The target is a bacterial heme oxygenase of the staphylobilin-producing type, an enzyme that breaks down heme. The binder is a 72-residue helical miniprotein. Every structure and outcome described here is computed; nothing has been measured.

Target sequence: MFIAMNRFKVRHGHEEEFERIWRERDSHLQEVPGFIEFHLLRGPEAEDHTLYASHALWTSREAFEAWTHSEAFRAAHRNAGRNAHVYLEGPRFEGFEVVQRMGPADAGTESA

Starting design: SEEEKRRLQRIAEEQERILSRFISVEEFVQYVNLGEYMDEKRLEEMLESLSPEARRAMQAYRRAMKRLDELQ

Folding the sequences together gives this model.
Amino acid sequence: MFIAMNRFKVRHGHEEEFERIWRERDSHLQEVPGFIEFHLLRGPEAEDHTLYASHALWTSREAFEAWTHSEAFRAAHRNAGRNAHVYLEGPRFEGFEVVQRMGPADAGTESA
Amino acid sequence: SEEEKRRLQRIAEEQERILSRFISVEEFVQYVNLGEYMDEKRLEEMLESLSPEARRAMQAYRRAMKRLDELQ
Repeated sequence: MFIAMNRFKVRHGHEEEFERIWRERDSHLQEVPGFIEFHLLRGPEAEDHTLYASHALWTSREAFEAWTHSEAFRAAHRNAGRNAHVYLEGPRFEGFEVVQRMGPADAGTESA
Repeated sequence: SEEEKRRLQRIAEEQERILSRFISVEEFVQYVNLGEYMDEKRLEEMLESLSPEARRAMQAYRRAMKRLDELQ
């Protein structure tokens, strides 16, 4: 399993606008092979921004990579600059391989 | 026009394919993010670290994406 994360430094006073932009974004991720789940996360406040993160879980790195080559990915990234005023800087992307998973103790006897 | 949109999409796909030979998917996504959010300082730094062939491909990709955005 693979996790794709973006970290955003959202300018103070733009938090609701940021959340609205993301809520209304049509990414078509629900239709993408290997997509599992998405969370938009509100993190701690700093002096000049609130930290946010997008967290997307994929079945594999290969499934994530295939999405980055798709027209759906390109379409989702075409509105460059329209919301630049919301951010202190461009977001930071980091990719993670899942090396440990843990669920509730009675989630069954699965291994993964 | 629809013909121009398809041409630009094919250009973007080809440049992306070229880039995949030189940079990781993580680097590609970071570059696209920087272009989407107009972080020019970090974008310039990334472009300077690319080979001439990879730099040209990234620039062509960006031009195609900008033109597609304008045709919305």

Helix 2 of the binder forms the middle of the interface. Its V25, V29 and V32 lie against the target's F64, F73 and F93, while Q30 and N33 make hydrogen bonds to the target, and Y37 rests on Y87 and P91. On one flank, helix 1 turns E13 and E16 toward the target's R74. On the other, helix 4 lays Y61, M65 and L68 over R74 and R78. The surface is therefore mixed: aromatic rings and a proline in the middle, arginines and histidines around them. Each round below mutates the parent sequence, meaning the best design so far, which at first is the starting design.

**Round 1: positions 26 and 34**

The mutations are E to F at position 26 and L to M at position 34, both in helix 2. E26 forms a salt bridge with the target's R61 and touches F93; L34 only grazes G90. The pair is predicted to be deleterious, so the parent sequence stays. F26 reaches F2, R61, F64 and F93, but V25 and V29 lose F64 and N33 loses P91. Those losses probably outweigh the new aromatic contacts.

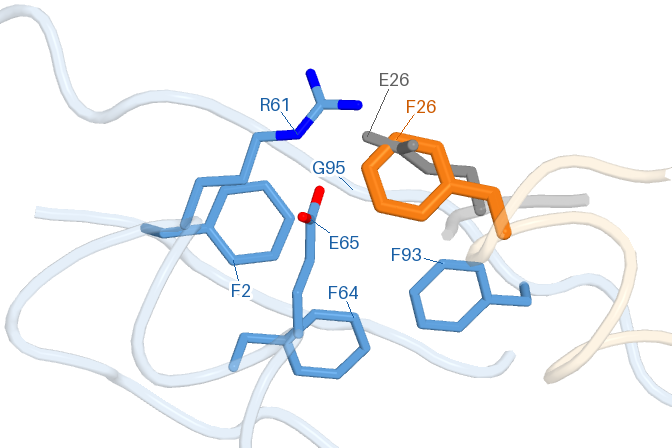
E to F at position 26 of the binder, old side chain gray and new one orange, with target residues including R61, F64 and F93 in blue. The close-ups each come from a single predicted structure, whose polar contacts are dashed; the text counts only contacts that most of the models share.

**Round 2: positions 16 and 29**

Here E becomes L at position 16 in helix 1, and V becomes L at position 29 in helix 2. E16 hydrogen-bonds to the target's H69 and pairs with R74; V29 sits against F64 and F93. The double mutant is a far poorer predicted binder and is dropped. L16 keeps only its contact with H69. L29 adds F73, yet Q30 loses its hydrogen bond to the P91 backbone. A nonpolar L cannot answer the charge on R74, which may be part of the cost.

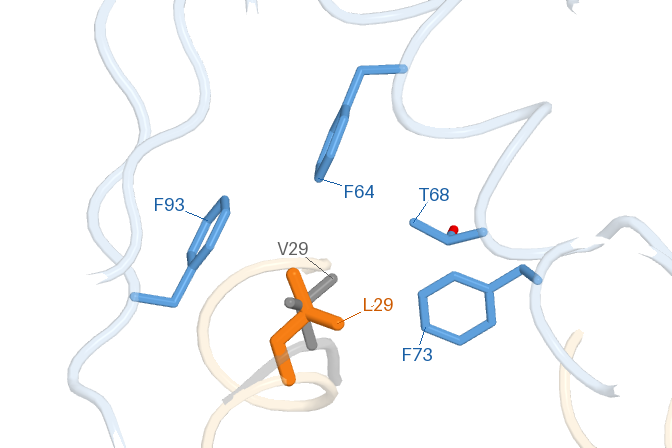
V to L at position 29, with the target's F64, T68, F73 and F93.

**Round 3: positions 16 and 39**

E to L at position 16 returns, now with D to H at position 39, in the loop after helix 2. In the parent sequence, E16 serves H69 and R74, and D39 hydrogen-bonds to the backbone of the target's G90. Together the mutations are predicted to destabilize the complex, and the parent sequence is kept. L16 again touches only H69, and H39 makes no lasting contact. The likely reason is the loss of polar partners at both sites, though their shares cannot be separated.

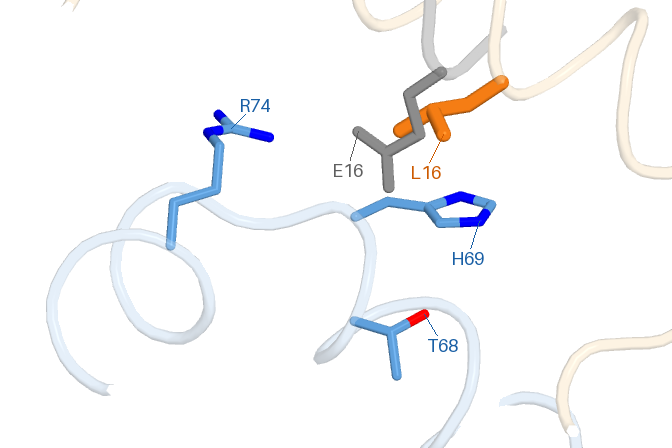
E to L at position 16, with the target's T68, H69 and R74.

**Round 4: position 13**

E to Q at position 13 is a single mutation in helix 1, where E13 forms a salt bridge with the target's R74. It is predicted to be neutral, and the parent sequence is unchanged. Q13 has no charge and scarcely reaches R74. E16 still pairs with that arginine, which may be why the loss matters so little.

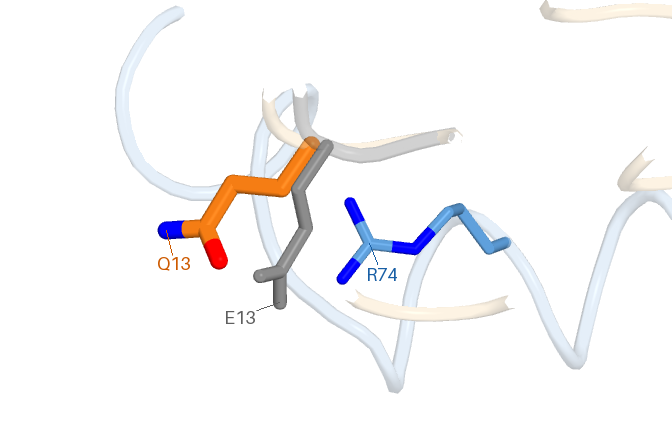
E to Q at position 13, with the target's R74.

**Round 5: positions 26 and 29**

Two neighbors on helix 2 change: E to N at position 26 and V to F at position 29. E26 pairs with the target's R61 and touches F93, while V29 fills space between F64 and F93. The result is expected to be a much weaker binder, and it is not carried forward. The model no longer places the binder reliably, so new contacts cannot be read. F is much larger than V and may not fit at 29, but N26 could share the blame.

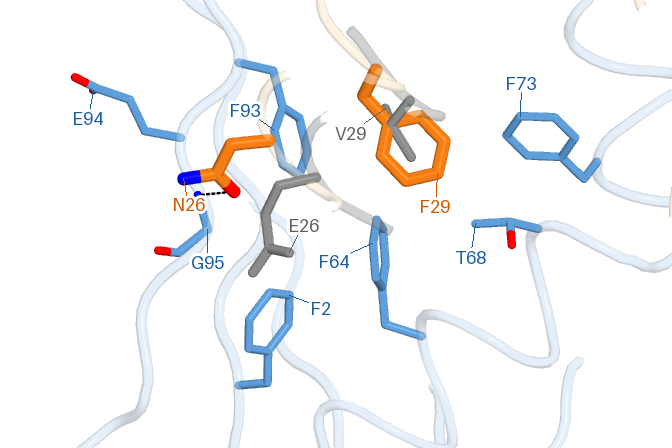
V to F at position 29 and E to N at position 26, with target residues including F64, F73 and F93.

**Round 6: positions 16 and 26**

This round combines E to L at position 16 with E to H at position 26. The two glutamates pair with the target's R74 and R61 respectively. The combination is a poorer predicted binder, so the parent sequence stands. H26 hydrogen-bonds to the backbone of F93 and touches E94, but L16 holds only H69. Q9, E13 and V32 also lose their contacts with E71, R74 and H77. Removing negative charge near R74 probably loosens helix 1.

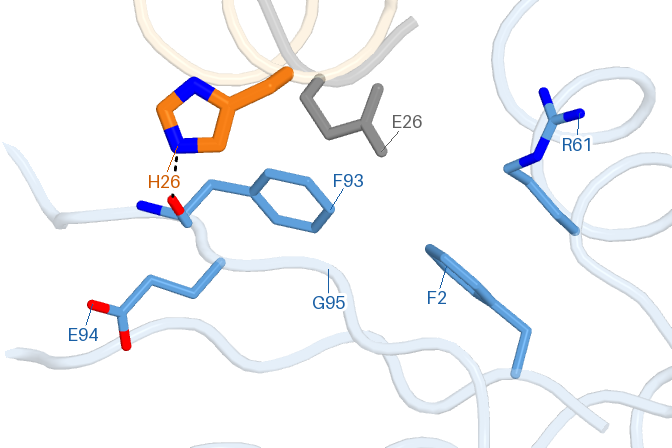
E to H at position 26, with target residues including R61, F93 and E94.

**Round 7: position 61**

Y to W at position 61 swaps one aromatic residue for a larger one in helix 4, where Y61 lies against the target's R74. The change is predicted to be neutral and is not adopted. W61 makes only slight contact with R74, and M65 loses R78. The contacts alone would suggest some harm, so they do not explain the even result.

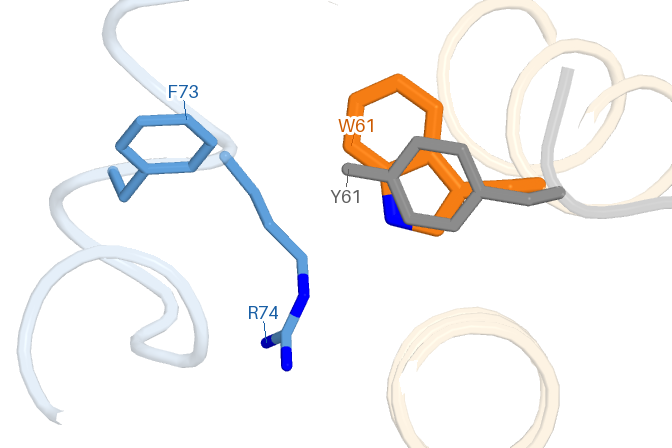
Y to W at position 61, with the target's F73 and R74.

**Round 8: positions 25 and 36**

Both mutations introduce N into helix 2: V to N at position 25 and E to N at position 36. V25 touches the target's F64, E65 and T68. E36 touches H77 and A80 and shares a backbone-to-backbone hydrogen bond with G81. The pair is predicted to be beneficial, and both mutations enter the parent sequence. N25 hydrogen-bonds to T68 and stays near E65; N36 keeps H77 and the G81 bond. F28 gains H69, while E26 loses its salt bridge with R61. A polar side chain probably suits T68 and E65 better than V does, though the pair shares the credit.

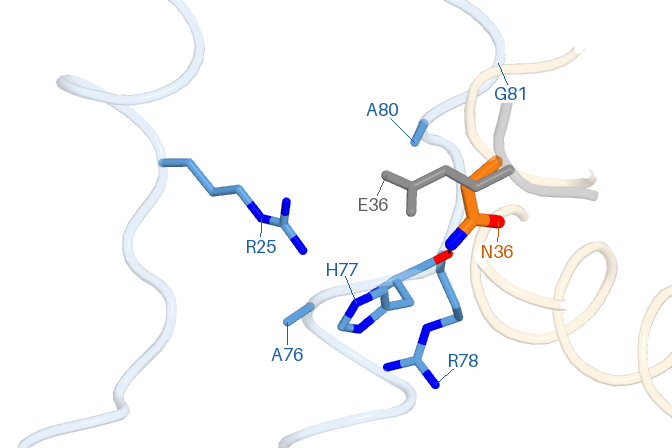
E to N at position 36, with target residues including H77, A80 and G81.

**Round 9: positions 30 and 33**

Q to D at position 30 joins N to W at position 33. Q30 hydrogen-bonds to the backbone of the target's P91 and F93; N33 hydrogen-bonds to N6 and touches P91. This double mutant is predicted to be strongly deleterious, leaving the parent sequence as it was. D30, which is shorter, keeps only the F93 bond. W33 touches N6, H77 and F93 and hydrogen-bonds to H77, but gives up its bond to N6. The bulk of W is a plausible problem in this central spot.

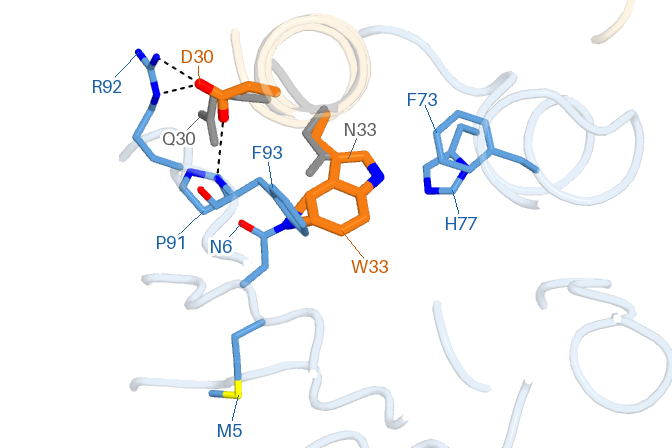
N to W at position 33 and Q to D at position 30, with target residues including N6, H77, P91 and F93.

**Round 10: positions 9 and 12**

In helix 1, Q becomes Y at position 9 and A becomes E at position 12. Q9 touches the target's E71, and A12 lies at the edge of R74. The outcome is predicted to be neutral, and neither mutation is kept. Y9 touches E71 and R78. E12 forms salt bridges with R74 and R78 but also sits close to the like-charged E71, and F28 loses H69. Attraction and repulsion at E12 may roughly cancel.

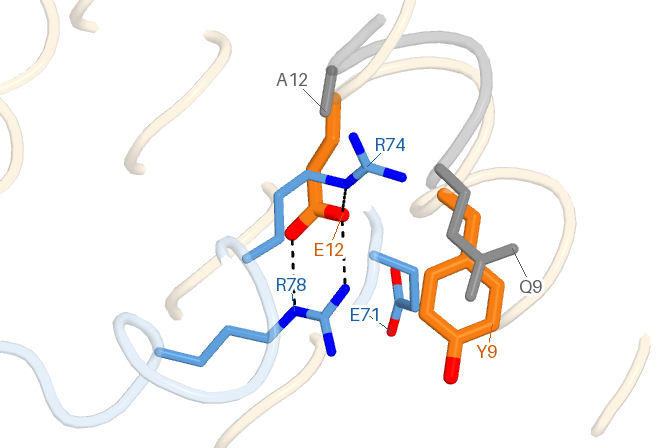
A to E at position 12 and Q to Y at position 9, with the target's E71, R74 and R78.

**Round 11: positions 26 and 37**

The mutations are E to W at position 26 and Y to E at position 37. In the current parent sequence E26 touches the target's F93, and Y37 nestles among F8, Y87 and P91. The change is predicted to destabilize the complex severely and is rejected. The binder again has no dependable placement, so its contacts cannot be described. A charged E is a poor match for the aromatic and proline surface around Y37, which may explain much of the loss, but W26 is not cleared.

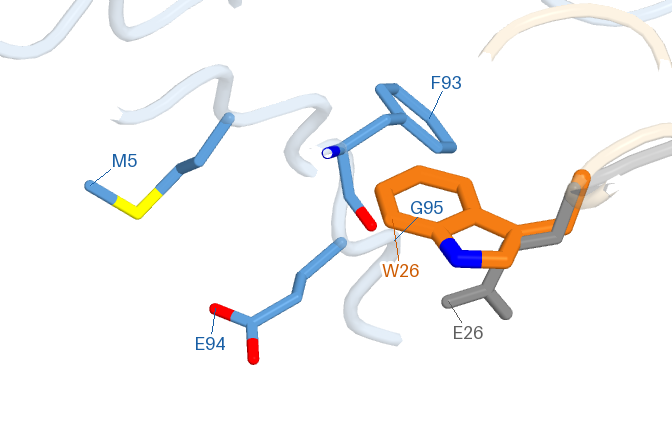
E to W at position 26, laid onto the earlier design's pose, with the target's M5, F93, E94 and G95.

**Round 12: positions 25 and 33**

N to V at position 25 restores the starting residue, and N to L accompanies it at position 33. N25 hydrogen-bonds to the target's T68, and N33 to N6. The double mutant is expected to be a weaker binder, so both asparagines remain. V25 touches F64 and E65, and L33 brushes N6, H77, P91 and F93. E26 regains its salt bridge with R61, evidently without making up the difference. Two nonpolar side chains have replaced two hydrogen-bonding ones, the likeliest reason.

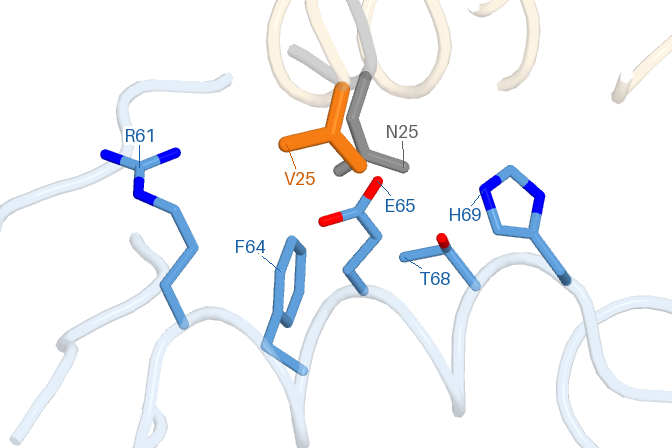
N to V at position 25, with target residues including F64, E65 and T68.

**Round 13: positions 26 and 65**

E to V at position 26 is paired with M to W at position 65 in helix 4. E26 touches the target's F93; M65 covers R74, H77 and R78. This is a much poorer predicted binder, and the parent sequence holds. V26 still touches F93, but W65 keeps only R74. Q9, E13 and V32 lose E71, R74 and H77, while D39 gains a hydrogen bond to the G90 backbone. The larger, stiffer W probably fits less well than the flexible M.

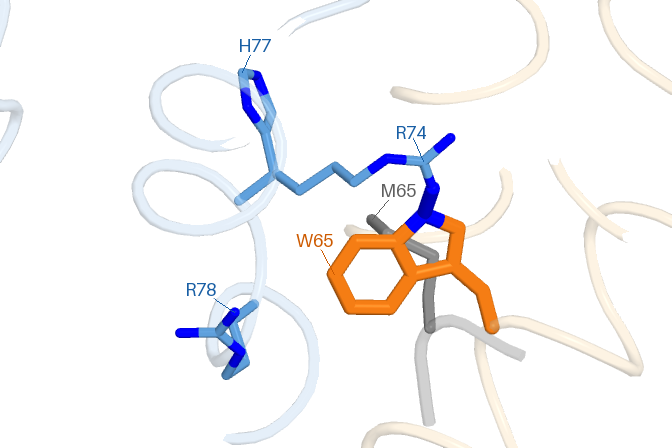
M to W at position 65, with the target's R74, H77 and R78.

**Round 14: positions 29 and 36**

V to L at position 29 comes back, this time with N to D at position 36. V29 touches the target's F64, T68 and F93; N36 touches H77 and shares the backbone bond with G81. The prediction is strongly deleterious, and neither mutation is kept. L29 adds F73, but D36 contacts only A80, and the G81 bond is gone. Q30 also loses the P91 backbone. Negative charge may suit position 36 less well than neutral N, although L29 may contribute as well.

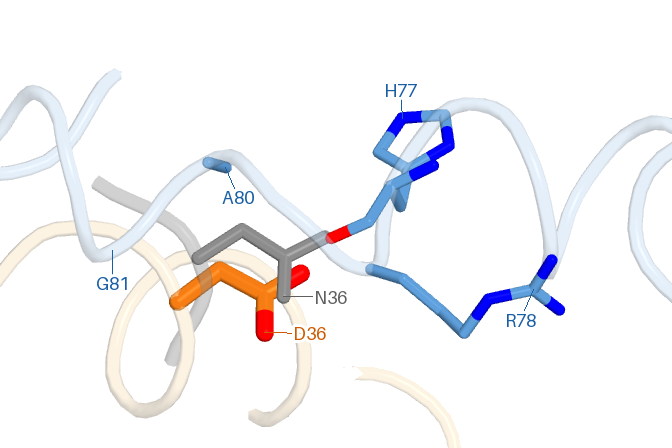
N to D at position 36, with the target's H77, R78, A80 and G81.

**Round 15: positions 9 and 25**

Q to M at position 9 is tested with N to V at position 25. Q9 touches the target's E71; N25 touches E65 and hydrogen-bonds to T68. The pair is predicted to weaken binding greatly, so the parent sequence is retained. M9 hardly meets E71. V25 contacts F64, E65 and T68 without the hydrogen bond, and N36, Y61 and M65 each lose a contact. The missing polar bond at T68 is a likely factor, but M9 may add to the damage.

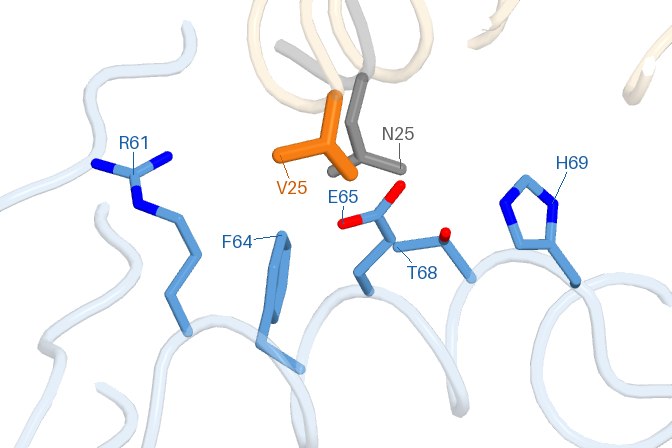
N to V at position 25, with target residues including F64, E65 and T68.

**Round 16: position 35**

G to W at position 35 puts the largest side chain where helix 2 had none, at a residue without lasting target contact. This single mutation is predicted to be beneficial and joins the parent sequence. W35 itself only skims the target's H77. Elsewhere, D39 gains a hydrogen bond to the G90 backbone, and R42 forms a salt bridge with E89. These gains fit the improvement, but how W35 brings them about is not clear from the contacts.

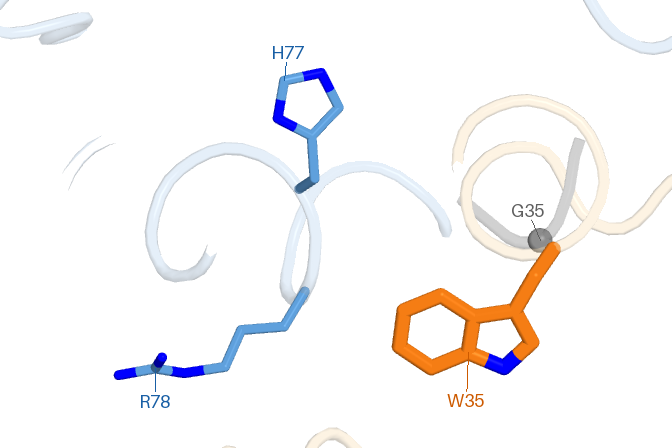
G to W at position 35, with the target's H77 and R78.

**Round 17: positions 9 and 38**

The mutations are Q to I at position 9 and M to G at position 38. Q9 touches the target's E71, and M38 touches G81 from the loop. Together they make a better predicted binder, and both are carried forward. I9 keeps E71, while G38 lies lightly against G81 and A84. W35 now reaches A80, and Y37 reaches W22. Removing the bulk of M38 may give these aromatic neighbors room, but I9 cannot be excluded as a contributor.

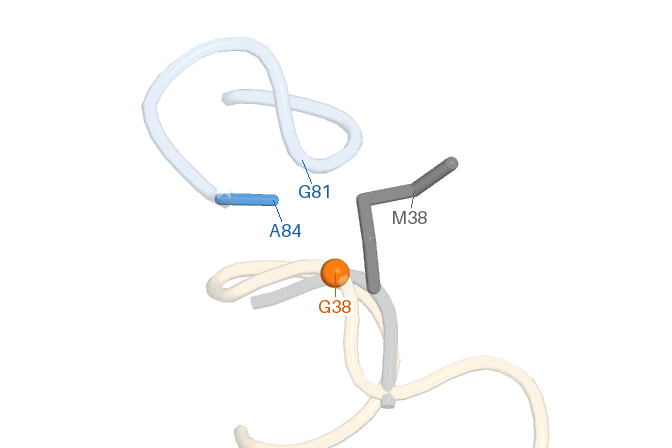
M to G at position 38, with the target's G81 and A84.

**Round 18: positions 56 and 59**

Two mutations in helix 4 reverse or add charge: R to E at position 56 and Q to E at position 59. Neither R56 nor Q59 touches the target. The outcome is predicted to be neutral, and the parent sequence stays. E56 and E59 make no target contact either, which is probably why binding is expected to change so little.

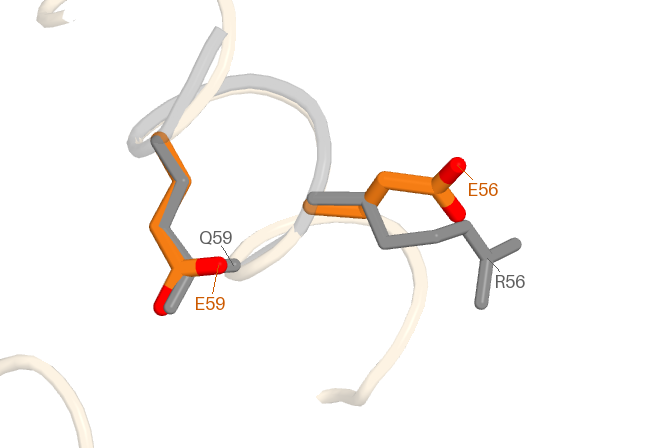
R to E at position 56 and Q to E at position 59, with no target residue close enough to be drawn.

**The final design**

The overall best is the parent sequence from round 17. It differs from the start by I9, N25, W35, N36 and G38, and is predicted to be a far stronger binder than the starting design.

Final design: SEEEKRRLIRIAEEQERILSRFISNEEFVQYVNLWNYGDEKRLEEMLESLSPEARRAMQAYRRAMKRLDELQ

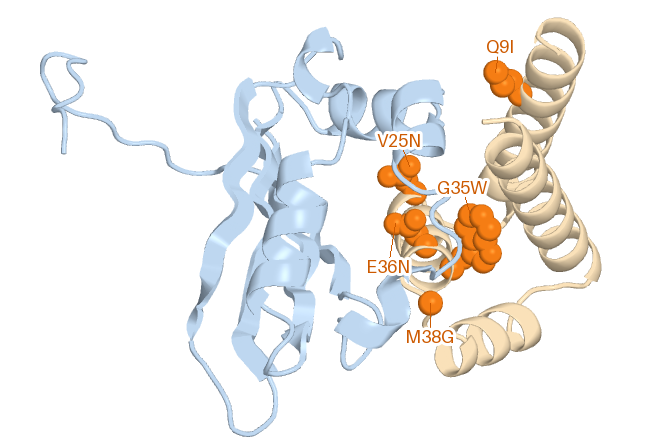
The whole final complex, target pale blue and binder pale orange, with the side chains that differ from the start as orange spheres.

**What this target wants from a binder**

The predictions favor a helix 2 that is snug and partly polar. At position 29, a compact V suits the target's F64 and F93; L and F both accompany large losses, always alongside another mutation. At 25, N beside T68 and E65 is favored over V in three different pairings. At 33, N bonded to N6 fares better than W or L, again in paired tests. Q30 is best left to hold the backbone of P91 and F93, and N36 looks preferable to E or D near H77 and G81. Y37 belongs among F8, W22, Y87 and P91, where a negative charge looks unwise. E26 is worth keeping, since none of its five replacements comes with a gain, though none is tested alone.

Around that center, the predictions favor a large aromatic W at 35 and perhaps a small G at 38. D39 and R42 add polar contacts with G90 and E89. On helix 1, E16 suits H69 and R74, and L there always accompanies a loss; the charge on E13 appears dispensable. Position 9 tolerates I, and possibly Y, beside E71. On helix 4, flexible M65 seems better than W against R74, H77 and R78, whereas Y61 can become W at little cost. Positions 56 and 59 face away from the target and offer little leverage on binding.